Side-chain substitutions in a minibinder for a DUF3310 protein

The target was a DUF3310 domain-containing protein from Coriobacteriales, possibly a single domain of it.

Target sequence: MDQSVDKEIHEPSRVSHPIHYAGDGKVECMDALRSMMAPIKDNLSGTVAYWWGCAFKYLWRWYLKNGLEDLLKARQCLDYLIEDYTSKADHESRG

Starting binder, 89 residues: MTPAERRIKREYEAALIRISDKKLDLTAETLIALEKARARLARDPGDEEARREIERLEARYGRDTDRFKARYRAAKREFKARMRREAAQ

Computed backbone of the complex, before any changes:
Amino acid sequence: MDQSVDKEIHEPSRVSHPIHYAGDGKVECMDALRSMMAPIKDNLSGTVAYWWGCAFKYLWRWYLKNGLEDLLKARQCLDYLIEDYTSKADHESRG
Amino acid sequence: MTPAERRIKREYEAALIRISDKKLDLTAETLIALEKARARLARDPGDEEARREIERLEARYGRDTDRFKARYRAAKREFKARMRREAAQ
């Protein structure tokens, strides 16, 4: 059963899209994340994209997957994002 | 910025991400336990076991997060050194 999927497996998933990322089946978590970042894609640093994306994914899935744990992880990702932002602001203000 | 300098910057960003991911993985269980203990104490302010648990967990969180500060500094030093070597080319 899972072996028949190997012939058509895409890199991000070997079996199927997880239900906790499926949304309404029309707009999935990755679609929404791409749309959210699209207007500033060319100016997006790797660290900002990663922590913003992680926070978004944890908030997307928390109710269906890990509950409180995912809420706390999302909060930590936002803290990392804020730290990145304020570090750049601190350097600019000192300069 | 040259292609080599852009590569060095991307690798530095990847290093920062790996450090922060490990920090999140290490501290997630502590943060969950803290929220639960804080909820116990809010329901019963006289719960001395919850109070001691919060103290232990906050100390653990501080120790764990402090260790990552050195990793961030080391990554930044390596990044600066690589950029200096590249600029000297």
């Amino acid at each position: 059963m899972d072996q028949s999927v190997d012939k058509e497996i895409h890199e991000p998933s070997r079996v199927s899209h997880p239900i906790h990322y499926a949304g309404d089946g029309k707009v999935e978590c990755m679609d929404a994340l791409r749309s959210m970042m699209a207007p500033i894609k060319d100016n997006l640093s790797g660290t900002v994209a990663y922590w913003w994306g992680c926070a978004f994914k944890y908030l997307w899935r928390w109710y269906l997957k890990n509950g409180l744990e995912d809420l706390l992880k999302a909060r930590q990702c936002l803290d990392y994002l804020i730290e990145d932002y304020t570090s750049k602001a601190d350097h600019e203000s000192r300069g | 910025m040259t292609p080599a300098e852009r590569r060095i910057k991307r690798e530095y960003e990847a290093a920062l991400i790996r450090i922060s991911d490990k920090k999140l993985d290490l501290t997630a269980e502590t943060l969950i336990a803290l929220e639960k203990a804080r909820a116990r104490l809010a329901r019963d302010p006289g719960d001395e076991e919850a109070r001691r648990e919060i103290e232990r967990l906050e100390a653990r969180y501080g120790r764990d997060t402090d260790r990552f500060k050195a990793r961030y500094r080391a990554a930044k030093r390596e990044f600066k050194a690589r950029m200096r070597r590249e600029a000297a080319q």

The starting design laid its first helix across a largely helical site. At one end, binder Glu13 hydrogen-bonded to the backbone of target Gly46. In the middle, binder Ile17, Ser20, Asp21, Lys23 and Leu24 met a patch built around target Tyr50, Trp51 and Tyr80. At the other end, binder Ile32 and Glu35 rested on target Leu72, and Glu35 formed a salt bridge with target Arg75.

All structures and outcomes here were computed by modelling, and none was measured in an assay. Each variant was built on the best design so far, the current lead, and compared with it.

1. The Leu16 to Ala variant was predicted to engage the target far more strongly than the starting design. Leucine had made no steady contact from this first-helix position, whereas alanine packed against target Trp51. Binder Ser20 exchanged its backbone hydrogen bond to target Tyr80 for a bond to Trp51, and binder Lys23 gained one to target Gln76. The smaller side chain probably let the helix settle better. This variant became the current lead.

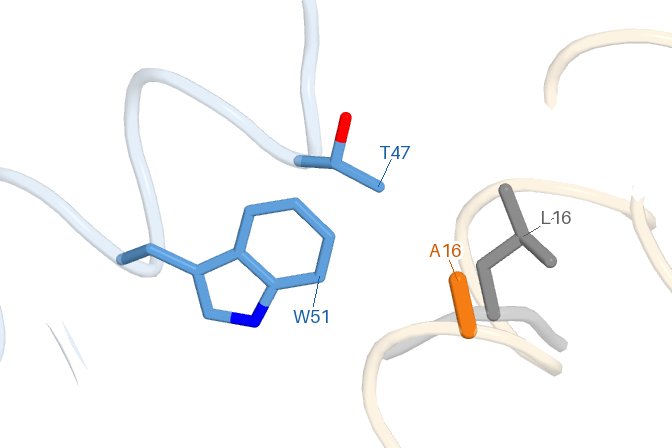
Binder Leu16 to Ala beside target Thr47 and Trp51, with the old side chain gray, the new one orange and target residues blue. Here and below, any dashes link polar atoms that lie close in one sampled model; some don't hold up in repeat predictions, and the text doesn't count them.

2. Phe68 to Arg, in the second helix, yielded a binder predicted to be equivalent to the current lead. Phenylalanine had lacked a steady contact, while arginine lay against target Tyr80 and formed a salt bridge with target Glu83. However, binder Ser20 and Lys23 lost their hydrogen bonds to target Trp51 and Gln76, which may have cancelled the gain. Phe68 stayed.

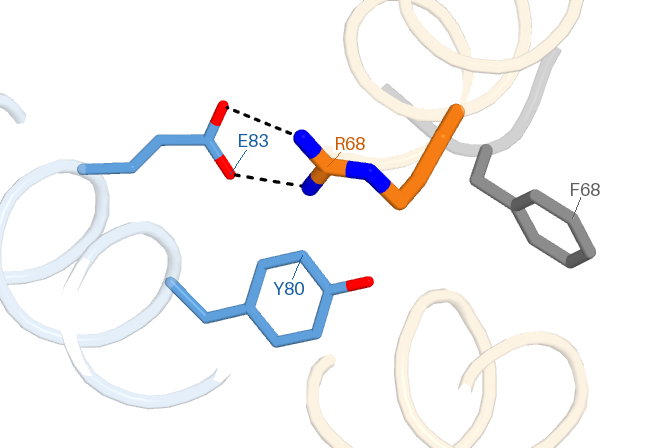
Binder Phe68 to Arg, with target Tyr80 and Glu83.

3. Predicted affinity for the Ser20 to Trp variant went down sharply. Tryptophan still touched target Trp51 and Tyr80, and its backbone bonded to Tyr80, but serine's hydrogen bond to Trp51 disappeared, as did the packing of binder Tyr72 on that ring. The space between these target aromatics seemed better suited to a small hydroxyl side chain.

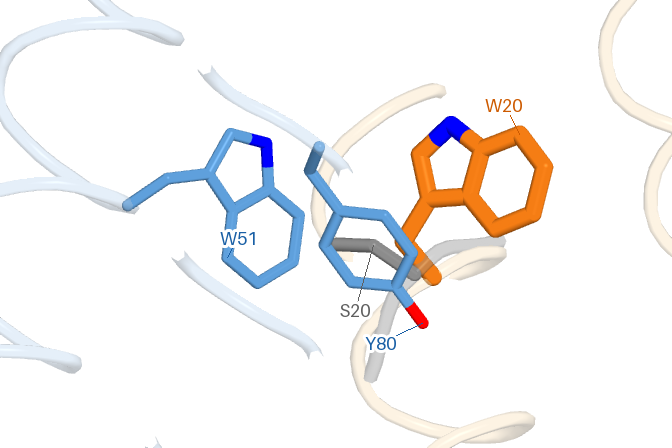
Binder Ser20 to Trp, with target Trp51 and Tyr80.

4. The Ile32 to Tyr variant was predicted to engage the target far less strongly than the current lead. Isoleucine had nestled against target Glu69 and Leu72. With tyrosine, the binder could not be placed reliably, so the cause was uncertain, though a long, rigid ring may have been too large for this spot.

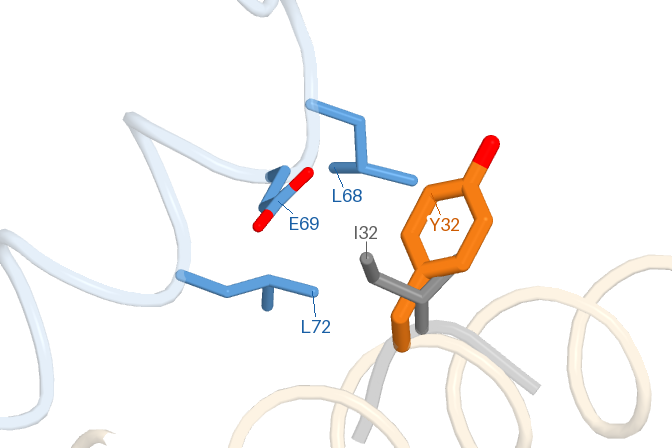
Binder Ile32 to Tyr, with target Leu68, Glu69 and Leu72.

5. Ile17 to Leu together with Leu31 to Ala yielded a much looser binder in the prediction. Binder Ile17 had leaned on target Thr47 and Tyr50, and binder Leu31 on target Gln76. Reshaping one hydrophobic side chain and trimming the other left no dependable model of the complex, and neither substitution could be blamed individually.

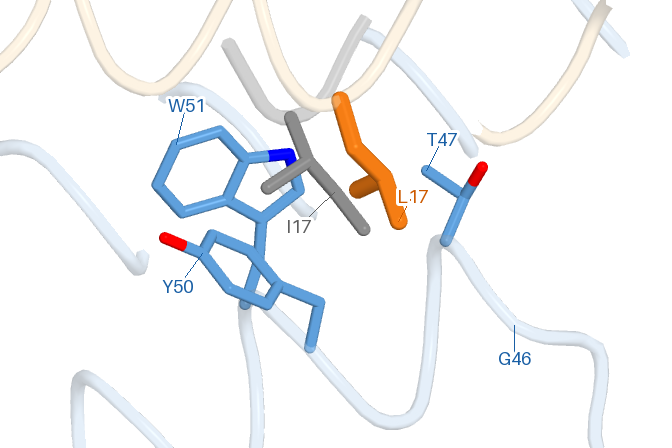
Binder Ile17 to Leu, with target Gly46, Thr47, Tyr50 and Trp51.

6. Predicted affinity for the Lys23 to Ala variant fell steeply. Lysine had hydrogen-bonded to target Gln76 while lying against target Tyr80. No trustworthy arrangement emerged for the variant, but a methyl group offers neither lysine's reach nor its polar tip, and the position probably needed at least one of them.

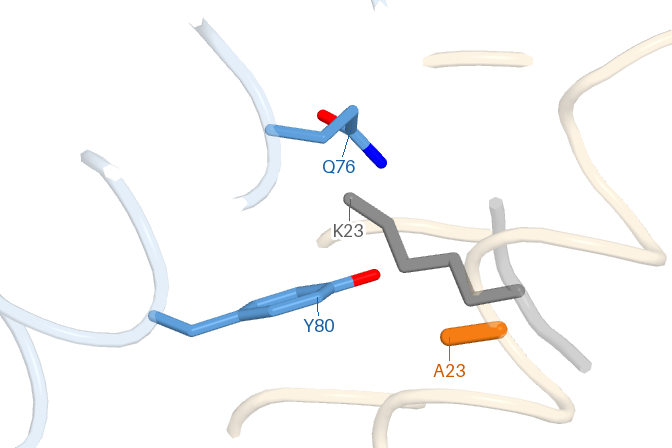
Binder Lys23 to Ala, with target Gln76 and Tyr80.

7. The Ala16 to Arg variant was modelled as engaging the target far more weakly than the current lead. Arginine made no lasting contact where alanine had touched target Trp51. The binder shifted, and its Glu13 came away from target Gly46 and Thr47. As with the original leucine, a larger side chain apparently hindered close seating.

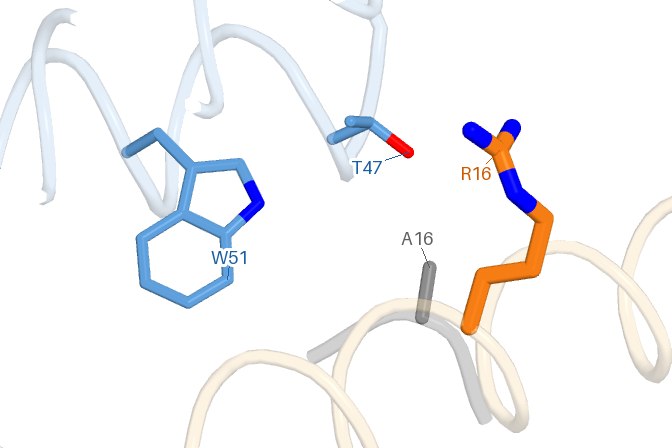
Binder Ala16 to Arg, with target Thr47 and Trp51.

8. Ile17 to Leu combined with Asp21 to Leu yielded a predicted binder much looser than the current lead. Both original residues had touched target Tyr50, and the aspartate had made a hydrogen bond to it that a leucine side chain cannot form. The binder's placement became uncertain. Leu17 had now appeared in two unfavorable pairs, which made it suspect without isolating its effect.

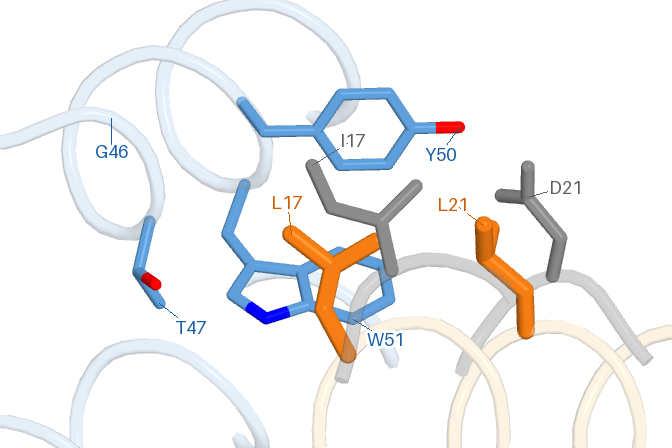
Binder Ile17 to Leu and Asp21 to Leu, with target Gly46, Thr47, Tyr50 and Trp51.

9. Predicted affinity for the variant carrying Lys9 to Arg and Asp25 to Lys dropped greatly. Binder Lys9 had only grazed target Ser45, and binder Asp25 had only grazed target Lys73. A new positive charge near Lys73 might have been repelled, but the complex could not be modelled with confidence, and such faint contacts did not explain so large a loss.

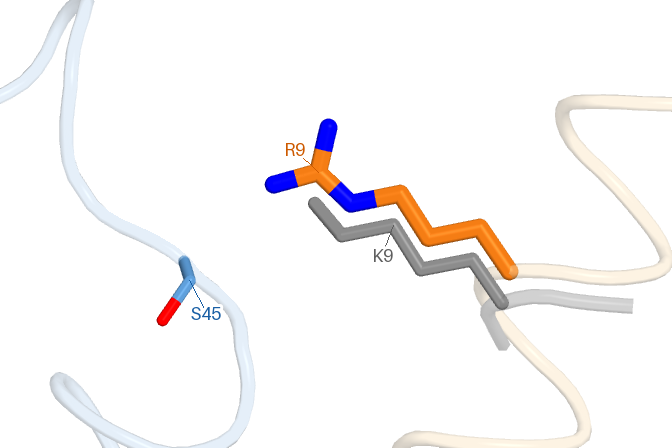
Binder Lys9 to Arg and Asp25 to Lys, with target Ser45.

10. The variant with Lys23 to His and Lys76 to Glu was predicted to engage the target more strongly than the current lead. Histidine kept lysine's packing on target Tyr80 and hydrogen-bonded to that tyrosine in place of target Gln76. In the second helix, binder Glu76 bonded to target Ser87, which lysine had hardly reached. The backbones of binder Ser20 and Leu24 also bonded to Tyr80, and binder Tyr61 replaced binder Thr27 as a partner for target Gln76. This reorganized network plausibly explained the gain, although the credit belonged to the pair. Both substitutions entered the current lead.

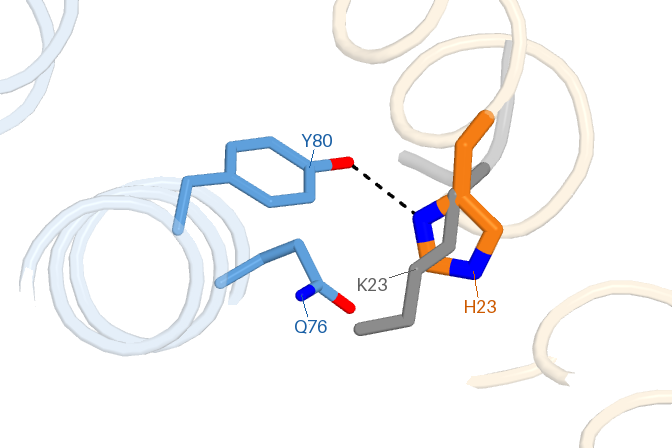
Binder Lys23 to His, with target Gln76 and Tyr80.

11. Ile32 to Gln yielded a far looser binder in the model. Glutamine still touched target Glu69 and Leu72 and even reached target Leu68, while binder Tyr72 lost a hydrogen bond to target Asp84. A polar amide was probably a poor partner for these leucines. Taken with the tyrosine result, this suggested a preference for a compact aliphatic residue.

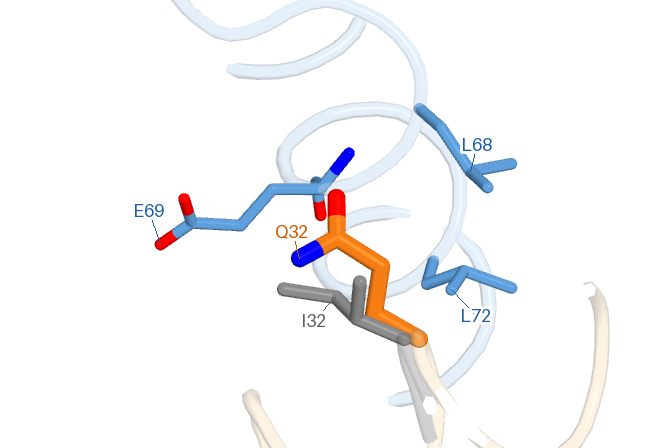
Binder Ile32 to Gln, with target Leu68, Glu69 and Leu72.

12. Predicted affinity for the variant with His23 to Lys and Tyr72 to Leu went down. The restored lysine bonded to target Gln76 but gave up histidine's hold on target Tyr80. Binder Leu72, lacking a hydroxyl, could not keep tyrosine's bond to target Asp84. Binder Leu24 and Phe68 also lost contacts with Tyr80, so a weaker grip around that ring was a plausible cause, with either substitution possibly responsible.

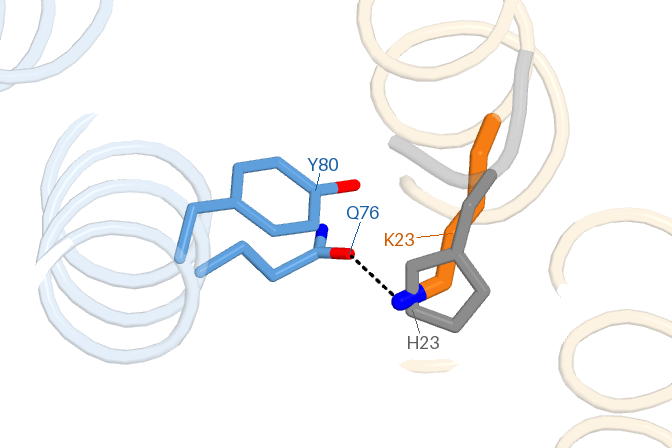
Binder His23 to Lys, with target Gln76 and Tyr80.

13. The Ala16 to Leu variant was predicted to engage the target far less strongly than the current lead. Either side chain merely brushed target Thr47, yet with leucine the binder moved and its Glu13 left target Gly46 and Thr47. This reversal supported the inference that position 16 mattered through its size more than its direct contacts.

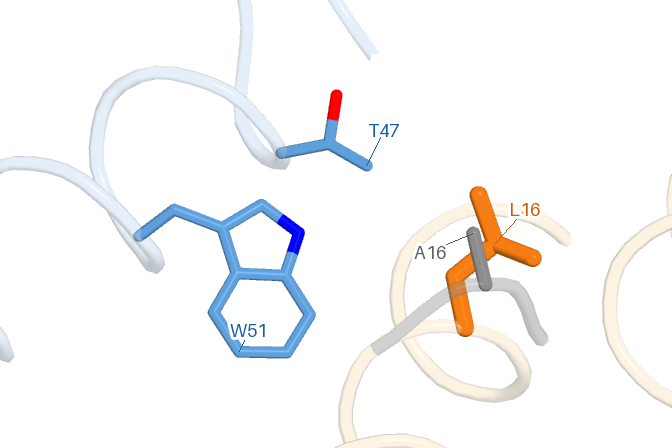
Binder Ala16 to Leu, with target Thr47 and Trp51.

14. Tyr61 to Leu, in the second helix, yielded a much looser predicted binder. Tyrosine had hydrogen-bonded to target Gln76, whereas leucine found no stable partner. The binder slid, again parting its Glu13 from the target, and a new salt bridge between binder Asp25 and target Lys73 did not compensate. Leucine may have been too short to support this part of the interface.

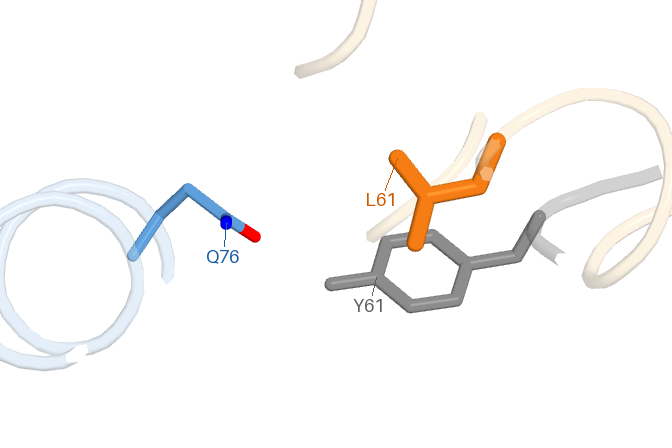
Binder Tyr61 to Leu, with target Gln76.

15. Predicted affinity for the variant with Asp21 to Gln and Ile32 to Val stayed about the same. Glutamine preserved aspartate's hydrogen bond to target Tyr50, though not its packing, and valine covered target Glu69 and Leu72 as isoleucine had. Each retained the basic chemistry of its position, which likely explained the tolerance. Neither was carried forward.

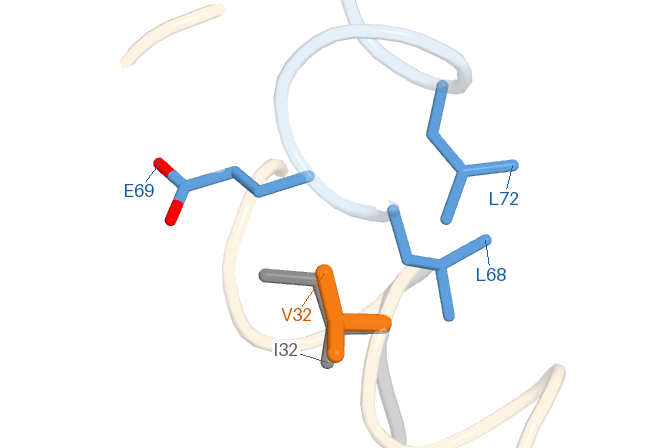
Binder Ile32 to Val, with target Leu68, Glu69 and Leu72.

16. The Phe68 to Arg variant, now made on the newer lead, was predicted to engage the target about as strongly as that lead did. By this stage phenylalanine itself packed on target Tyr80. Arginine kept that contact and added the salt bridge to target Glu83, again without benefit, perhaps because pairing charges costs them favorable interactions with water. Phe68 was retained.

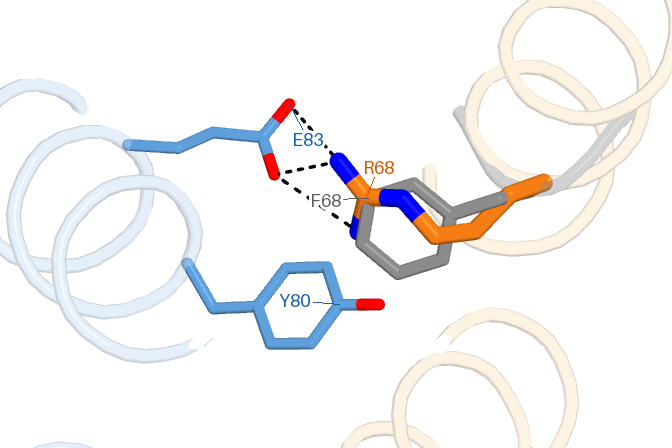
Binder Phe68 to Arg on the newer lead, with target Tyr80 and Glu83.

17. Ile17 to Phe with Tyr61 to Phe yielded a binder computed to be roughly equivalent to the current lead. Binder Phe17 packed on target Tyr50 as isoleucine had, and binder Phe61 packed on target Gln76 where tyrosine had hydrogen-bonded. The binder shifted and lost its Glu13 contacts, while its Ser20, Asp21 and Leu24 gained interactions with target Tyr50 or Trp51. The ring at position 61 may therefore have mattered more than its hydroxyl, although the accompanying substitution clouded this reading. The lead was unchanged.

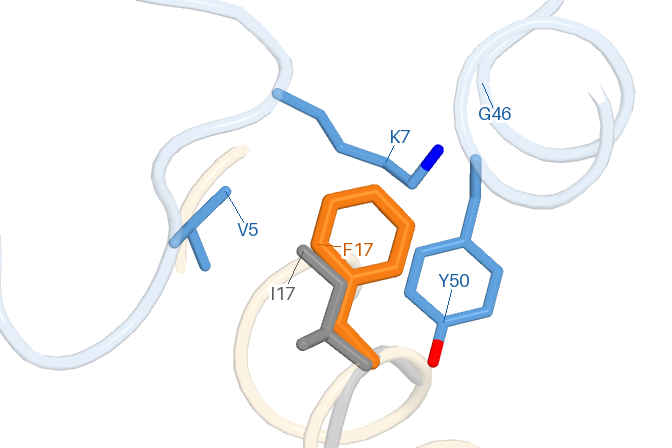
Binder Ile17 to Phe, with the old binder laid onto the new pose and target Val5, Lys7, Gly46 and Tyr50 drawn.

18. Predicted affinity for the Ala28 to Ile variant went up. Alanine, in the first helix, had scarcely touched target Lys73, while isoleucine packed against target Glu69, Leu72 and Lys73. Binder Leu24 lost its contact with target Tyr58, but the branched side chain probably more than compensated by filling spare room against the leucine and the carbon stems of its charged neighbors. This substitution was kept.

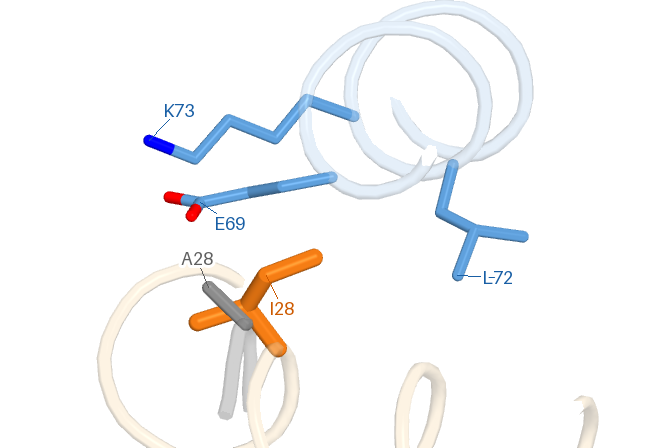
Binder Ala28 to Ile, with target Glu69, Leu72 and Lys73.

The best design overall carried Leu16 to Ala, Lys23 to His, Ala28 to Ile and Lys76 to Glu. Its interface was modelled with confidence, and it was predicted to bind far more strongly than the starting design.

Final sequence: MTPAERRIKREYEAAAIRISDKHLDLTIETLIALEKARARLARDPGDEEARREIERLEARYGRDTDRFKARYRAAEREFKARMRREAAQ

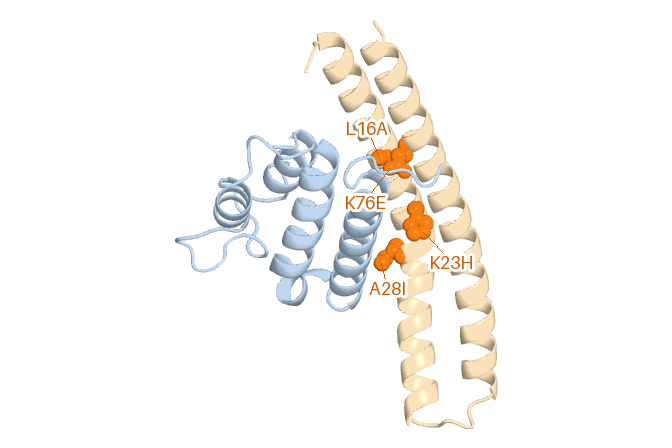
The final complex, with the target pale blue, the binder pale orange and the side chains that differ from the start as orange spheres.

Against this target, the predictions favored small residues facing the aromatic patch around Trp51: alanine at binder position 16 and serine at 20. Binder position 23 appeared to need a polar side chain with some reach, and histidine against target Tyr80 served in the best design. That design also had Glu76, although its bond to target Ser87 was not among the final contacts. Target Tyr50 was well served by a hydrophobic residue at binder position 17 and a hydrogen-bonding one at 21. Around target Leu72, the predictions favored branched aliphatic residues at binder positions 28 and 32.

Binder Glu13 and Glu35 held the ends of the interface and Leu24 packed near its middle, though none was substituted. From the second helix, an aromatic residue at binder position 61 suited target Gln76, and binder Tyr72 bonded to target Asp84. An added salt bridge from position 68 brought no predicted gain. The predictions argued against bulk at binder positions 16 and 20, alanine at 23, tyrosine or glutamine at 32, leucine at 61 and, less certainly, leucine at 17.